Engineer: What is the target, and where is the site?

Analyst: It is the serine/threonine-protein kinase RsbW from Desulfonauticus, possibly just one domain. The site spans its N-terminal strand and the helix that follows. Every structure and outcome here is computed, not measured.

Engineer: The target sequence is: MEFILETNASSKEVRLVIVAVISILRRLVKEDVLYDVEIALSEACTNVVIHAYKGDIDSRDKKIRIKLEIDKKKGILLEVIDWGKQFILPQNLPDHDAESGRGIYIIRKVMDKFYYKRVEERNHILMYKKMEAEQWKMS

The starting design, a 73-residue minibinder, is: MKFESEEEALAFADELLDDIVAGLEEELGEPYPPDDEEERRRALREAFASPAGDGRIPILPKYNLVIEYRPSR

The predicted pose of the binder on its target:
Amino acid sequence: MEFILETNASSKEVRLVIVAVISILRRLVKEDVLYDVEIALSEACTNVVIHAYKGDIDSRDKKIRIKLEIDKKKGILLEVIDWGKQFILPQNLPDHDAESGRGIYIIRKVMDKFYYKRVEERNHILMYKKMEAEQWKMS
Amino acid sequence: MKFESEEEALAFADELLDDIVAGLEEELGEPYPPDDEEERRRALREAFASPAGDGRIPILPKYNLVIEYRPSR
């Protein structure tokens, strides 16, 4: 099953959309998975709020889209999409800039995979959680 | 992931809305409008129980918060 959630890319609305994502998952997965997803989603959404629309004062067009795909065999796929400025992802990050890299480090600690891509004029952060059978609430 | 029955789909819709409403009320510190809650419950029930059901549900229009459900392709 797939869910698509959208809201404004502000700190307040991001907290609201995360509530909605966690509410969906609370029906389906155990609490340790919920904590991991909430942490990862919070870091990814914070990236959008702080970096993607930095310096843009046209507030009504700043959006965030979250795609949530749930499959008992594949696991959980989260995709965070924005239409802001390209996120500088360090394929070639030469140093350990603590602030730019900390969010990605945290995501990689709680999620099994992390990918960033820039497609046309959109940023995509993809995060994957591998699920064991006992981590599902539905049998 | 498919629902095995209409009863299961309706229960999921009700439980999901109840969780969303509770979480949003806690975050905002204000009650979710009762008339909007009833309307959203109906929309979610239809989206989950319908065989061709997808739906774009404006959960909190004031905050442009929208949920779209798509069954498996």

Analyst: Its first helix lies against the target's helix, and its second strand pairs with the target's N-terminal strand. Each round mutates the best binder so far, the parent sequence, and is compared with it.

Engineer: True or false: Leu24Ile with Asn64Val would cost the binder some binding.

Analyst: True, with a large predicted loss. In the first helix, Ile24 keeps target Leu16 but loses target Val19. In the loop before the second strand, Val64 cannot make asparagine's hydrogen bond to target Asn8 and only grazes target Glu6. Either mutation could be responsible.

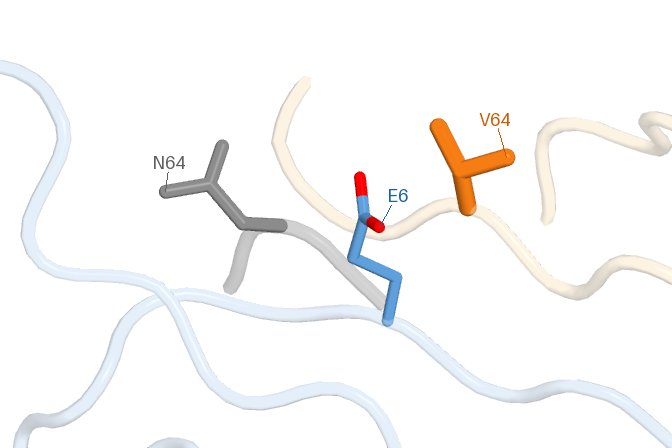
Asn64Val near target Glu6, with the old binder overlaid on the new pose, the old side chain gray, the new orange and target residues blue. Each close-up shows one of several predicted models, with close polar atoms joined by dashes; only those that persist from model to model count as bonds in the text.

Engineer: Asp19Pro would impair recognition of the target. True?

Analyst: True, severely, in the prediction. Binder Asp19 packs against target Ser23 and forms a salt bridge with target Arg27. Proline retains only packing against that arginine and, lacking a backbone NH, probably also distorts the first helix.

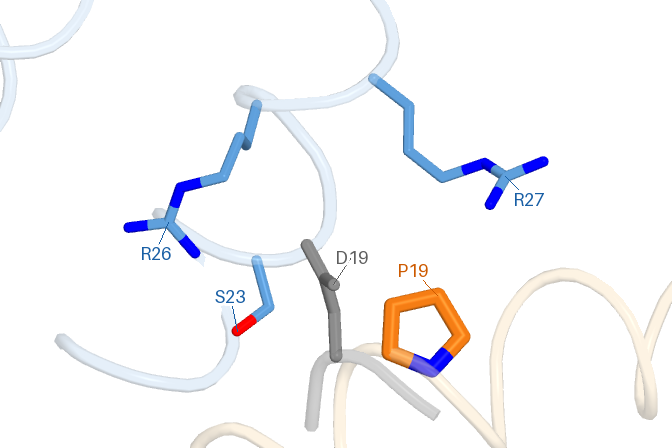
Asp19Pro with target Ser23, Arg26 and Arg27.

Engineer: Say we engineer in Glu8Lys. Gain, loss, or no real change?

Analyst: No real predicted change. Binder Glu8 only brushes target Met138, and lysine finds no stable partner. This helix position seems too peripheral for charge to matter. The parent sequence stays.

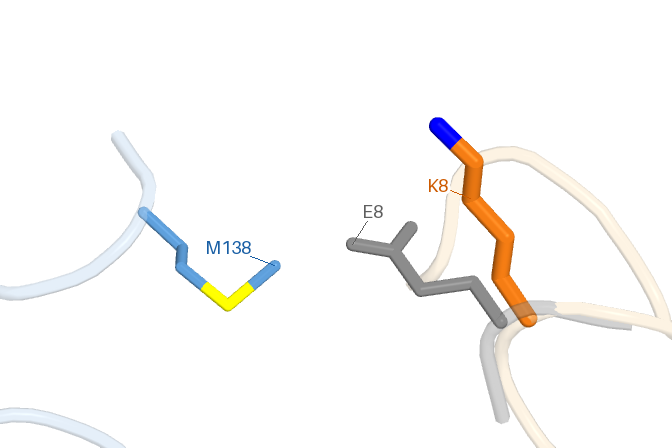
Glu8Lys with target Met138.

Engineer: True or false: Glu15Leu with Leu65Ala would cost binding.

Analyst: True, predicted binding falls. Binder Leu15 still lies against target Arg27 but cannot form a salt bridge. In the second strand, Ala65 gives up leucine's packing against target Leu16 and Val17, probably leaving that greasy patch underfilled. The two effects cannot be separated.

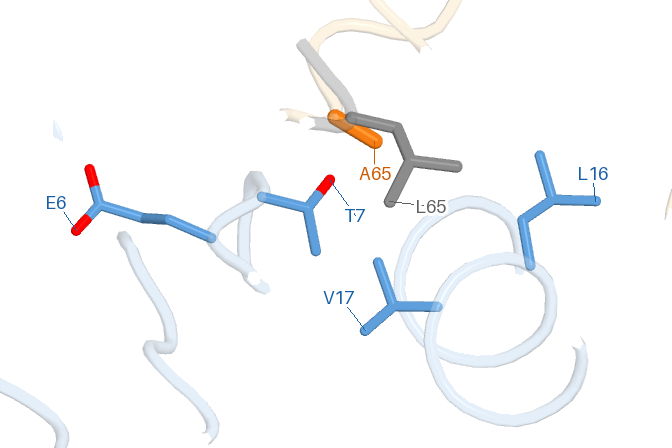
Leu65Ala with target Glu6, Thr7, Leu16 and Val17.

Engineer: Phe3Trp with Leu24Ile would impair recognition. True?

Analyst: True, the modelled loss is large. Binder Phe3 only skims target Met1, and tryptophan makes no lasting contact. Binder Ile24 hardly reaches target Leu16 and Val19. Both rounds containing it fare badly, hinting that branching near the backbone fits poorly here, though neither isolates it.

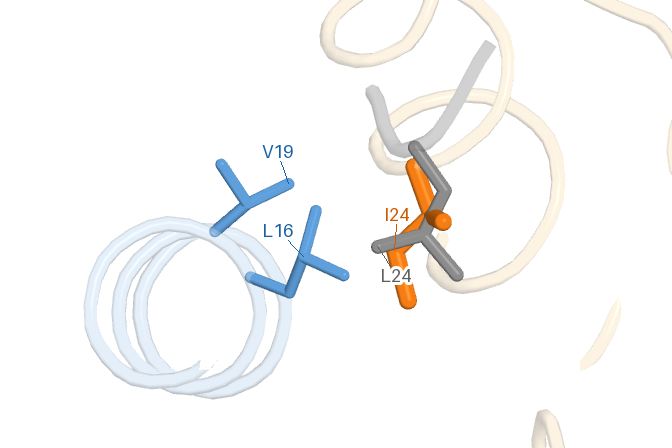
Leu24Ile with target Leu16 and Val19.

Engineer: Suppose we introduce Glu15Gln and Leu16Ile. Gain, loss, or neither?

Analyst: Neither, by prediction. Binder Gln15 packs against target Arg27 without the salt bridge, while binder Ile16 keeps target Ile24 and loses target Ser23. That bridge looks dispensable, which casts suspicion on Leu65Ala in the earlier pair. Neither mutation is kept.

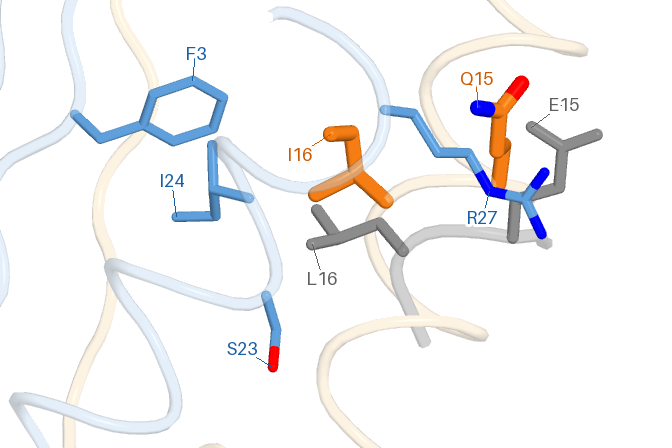
Leu16Ile and Glu15Gln with target Phe3, Ser23, Ile24 and Arg27.

Engineer: True or false: Glu27Leu with Glu68Arg would cost binding.

Analyst: True, a loss is predicted. Binder Leu27 preserves packing against target Arg15 and Leu16 but forfeits the salt bridge to that arginine. Binder Arg68 keeps both the backbone hydrogen bond and the packing with target Ile4. The missing bridge is a plausible but unproven cause.

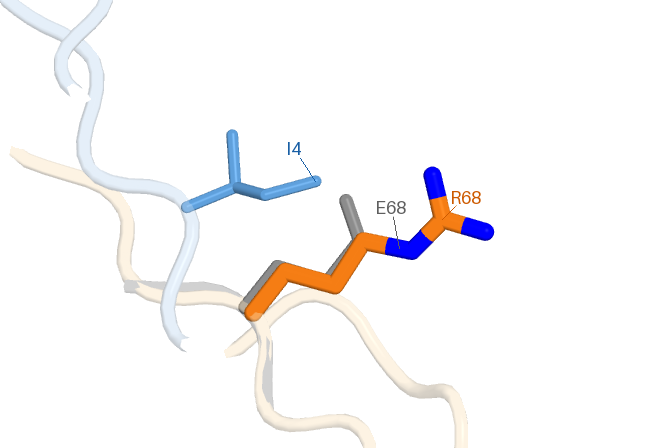
Glu68Arg with target Ile4.

Engineer: Tyr69His would impair recognition. True?

Analyst: True, modelled recognition weakens. From the second strand, binder Tyr69 covers target Met1 and Phe3, whereas histidine reaches only the phenylalanine. A smaller, more polar ring probably suits this hydrophobic surface less well.

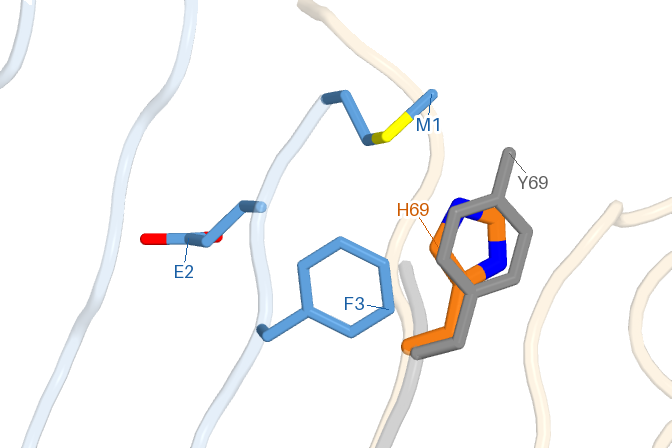
Tyr69His with target Met1, Glu2 and Phe3.

Engineer: Say we make Tyr63Ala and Glu68Ala. Which way does binding go?

Analyst: Down, in the prediction. Binder Tyr63, in a loop, packs against target Lys12, Glu13 and Leu16 and hydrogen-bonds to the backbone of target Thr7. Alanine loses all of this. Binder Ala68 keeps its backbone bond to target Ile4 but not its packing. The tyrosine is the likelier loss, though both may count.

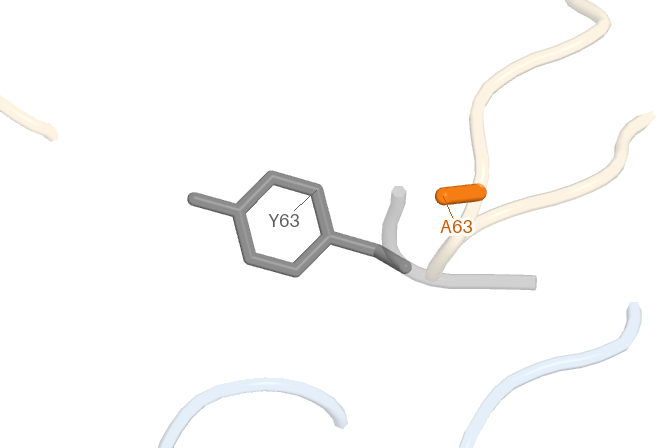
Tyr63Ala, with the old binder overlaid on the new pose and no target residue close enough to draw.

Engineer: True or false: Leu28Ile with Ile67Ala would cost binding.

Analyst: True, binding is expected to drop. Binder Ile28 still meets target Leu16, but Ala67 no longer reaches target Leu5. Losing that hydrophobic contact beside the paired strands may explain the result.

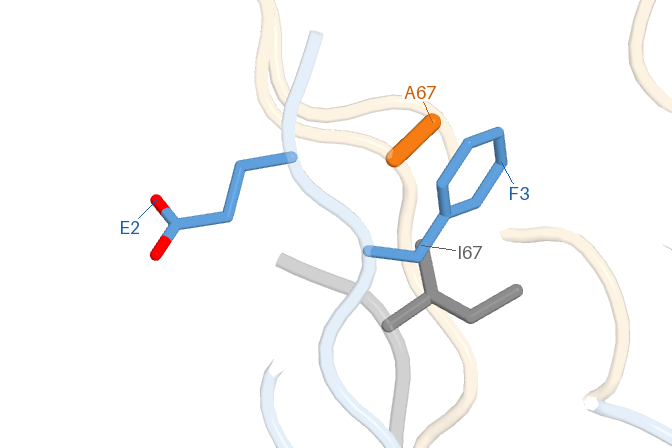
Ile67Ala near target Glu2 and Phe3, with the old binder overlaid on the new pose.

Engineer: Phe48Tyr would impair recognition. True?

Analyst: True, according to the prediction. Binder Phe48, on the second helix, rests against target Phe3, while tyrosine has no consistent contact. The added hydroxyl may be hard to accommodate in nonpolar surroundings.

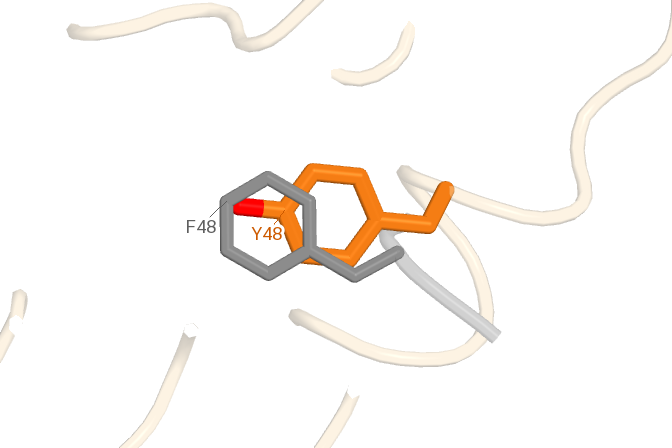
Phe48Tyr, with the old binder overlaid on the new pose and no target residue close enough to draw.

Engineer: Say we engineer in Arg70Gln. Gain, loss, or no real change?

Analyst: A predicted loss. The backbone hydrogen bond to target Glu2 survives, but the side chain's packing shifts from target Ile4 to that glutamate. Arginine's length and positive charge may better suit a strand bearing acidic residues.

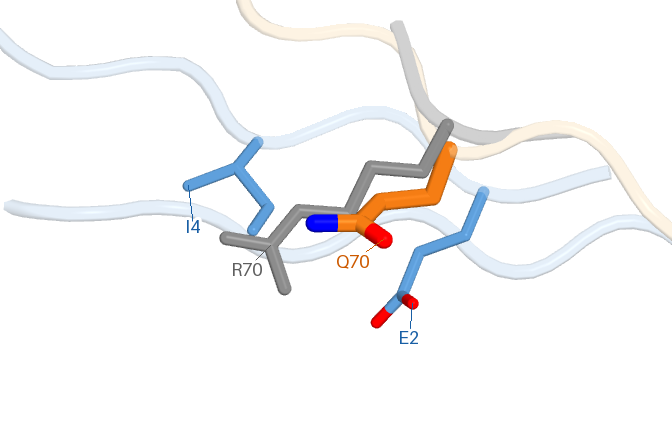
Arg70Gln with target Glu2 and Ile4.

Engineer: True or false: Phe3Met with Tyr69Gly would cost binding.

Analyst: True, and the computed loss is large. Binder Met3 holds no stable contact. Gly69 removes the ring covering target Met1 and Phe3 and may loosen the strand. That fits the histidine result, although Phe3Met could contribute.

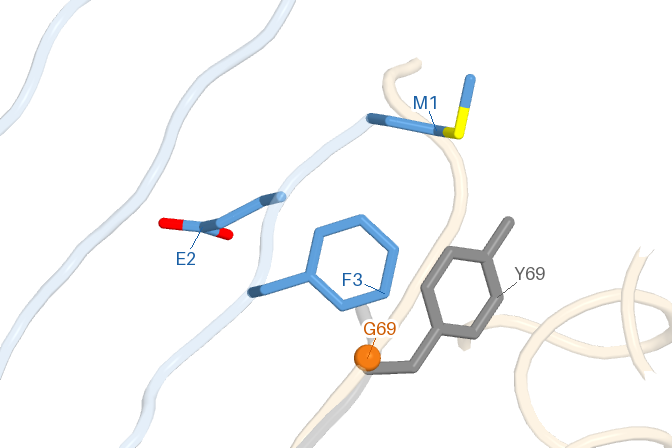
Tyr69Gly with target Met1, Glu2 and Phe3.

Engineer: Leu65Asn with Val66Ile would impair recognition. True?

Analyst: True, predicted recognition suffers. Binder Ile66 preserves the backbone bond to target Glu6, but polar Asn65 only brushes target Leu16 and Val17. Binder Tyr63 also loses its bond to target Thr7. Together with the alanine round, this suggests position 65 needs hydrophobic bulk.

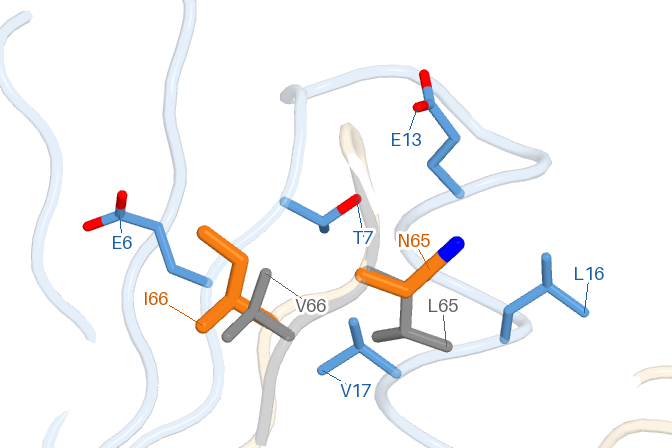
Leu65Asn and Val66Ile with target Glu6, Thr7, Glu13, Leu16 and Val17.

Engineer: Suppose we introduce Leu24Phe and Val66Thr. Gain, loss, or neither?

Analyst: A predicted gain, so this becomes the parent sequence. Binder Phe24 packs against target Leu16 and Val19, as leucine does, and its broad ring may cover them better. Binder Thr66 keeps the backbone bond to target Glu6. Elsewhere, binder Met1 gains a backbone bond to target Met1 and packing against target Ile70. Neither mutation can take sole credit.

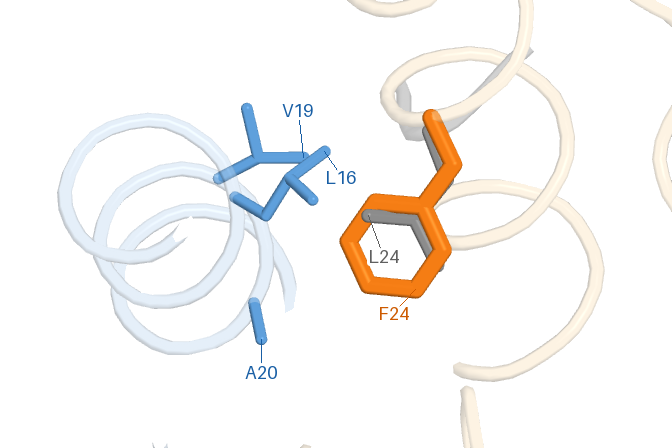
Leu24Phe with target Leu16, Val19 and Ala20.

Engineer: True or false: Ile20Leu with Glu68Val would cost binding.

Analyst: False, predicted binding improves, and both join the parent sequence. Binder Leu20 keeps isoleucine's contact with target Ala20 and adds target Ser23. Binder Val68 retains the backbone bond to target Ile4. Leucine favors helices and valine favors strands, so either may steady its own segment.

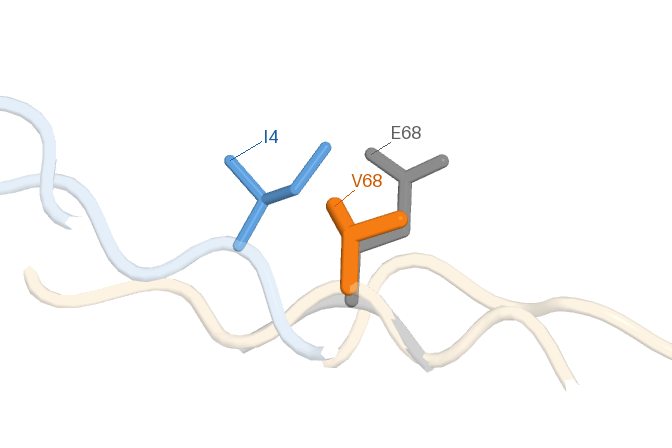
Glu68Val with target Ile4.

Engineer: Gly55Ala would impair recognition. True?

Analyst: Not true. Modelled recognition improves, and the mutation is carried forward. Neither residue makes steady target contact from the first strand, so direct contacts do not explain it. Alanine may stiffen the backbone. Elsewhere, binder Arg70 gains packing against target Glu2, while binder Tyr69 lets go of target Met1.

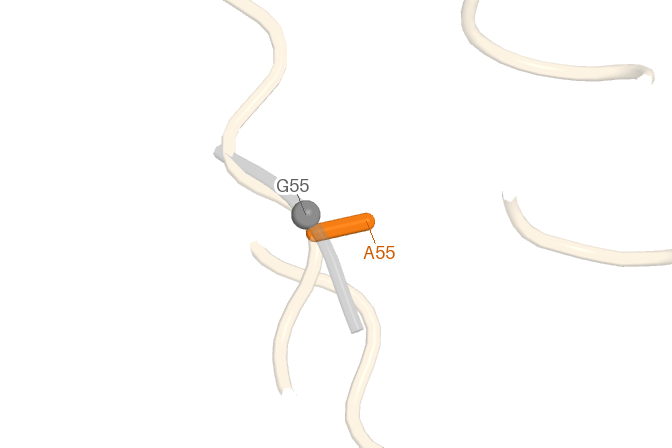
Gly55Ala, with no target residue close enough to draw.

Engineer: Say we make Asn64Arg. Which way does binding go?

Analyst: It holds about level in the prediction. Binder Arg64 keeps the hydrogen bond to target Asn8, packs against it and reaches the backbone of target Arg60. Ordering a long, flexible side chain may offset those additions. The parent sequence stays.

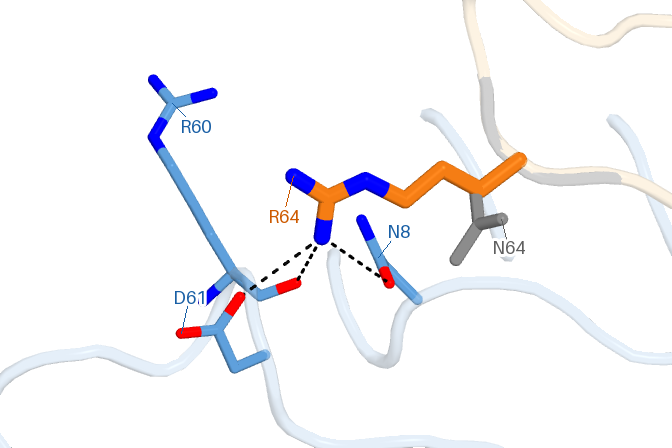
Asn64Arg with target Asn8, Arg60 and Asp61.

Engineer: True or false: Met1Phe would cost binding.

Analyst: False, predicted binding is retained. At the binder's N-terminus, phenylalanine keeps target Met1 and Lys72 while trading target Ile70 and Trp136 for Leu28 and Met138. One hydrophobic fit seems to replace another, and the mutation is not kept.

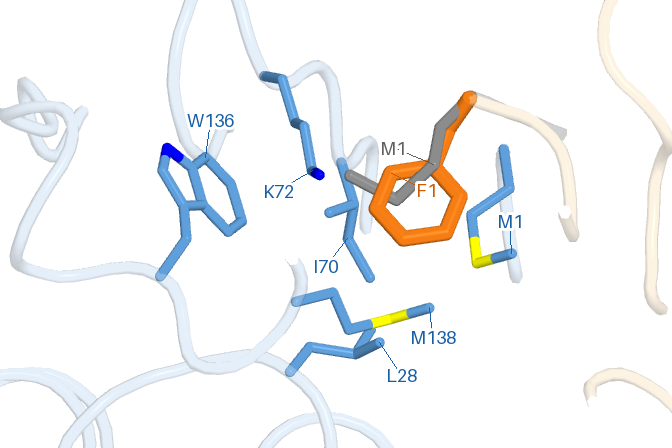
Met1Phe with target Met1, Leu28, Ile70, Lys72, Trp136 and Met138.

Engineer: Which design comes out best?

Analyst: The one carrying Ile20Leu, Leu24Phe, Gly55Ala, Val66Thr and Glu68Val. It is predicted to bind far better than the start, with a confidently modelled interface. Its sequence is: MKFESEEEALAFADELLDDLVAGFEEELGEPYPPDDEEERRRALREAFASPAGDARIPILPKYNLTIVYRPSR

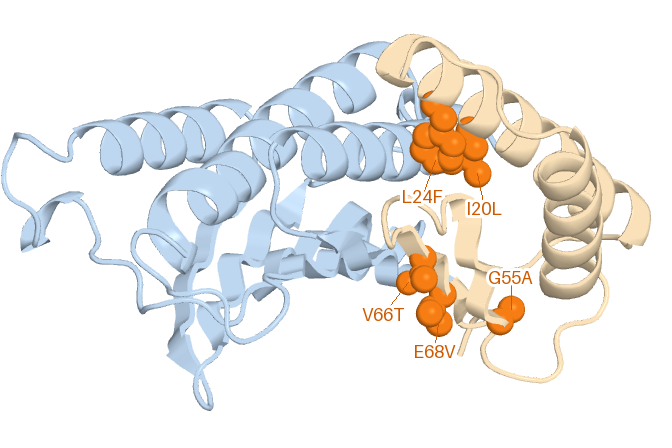
The final complex, with the target pale blue, the binder pale orange and side chains that differ from the start as orange spheres.

Engineer: What does this target want from a binder?

Analyst: The predictions favor hydrophobic cover for its helix, supplied by binder Leu20, Phe24, Tyr63 and Leu65. They also favor acidic binder residues at 19 and 27, facing target Arg27 and Arg15 respectively. Along the target's strand, they favor backbone pairing through binder positions 66, 68 and 70, with a long basic residue at 70. Beside that pairing, binder Ile67 covers target Leu5, and the rings of binder Phe48 and Tyr69 cover target Phe3. Alanine is preferred to glycine at binder position 55, while positions 1, 8 and 64 each tolerate an alternative.

They argue against proline at binder position 19, tyrosine at 48, histidine at 69 and glutamine at 70. With less certainty, because those mutations come in pairs, they also disfavor isoleucine at 24, a polar residue at 65, and very small side chains at 63, 65, 67 or 69.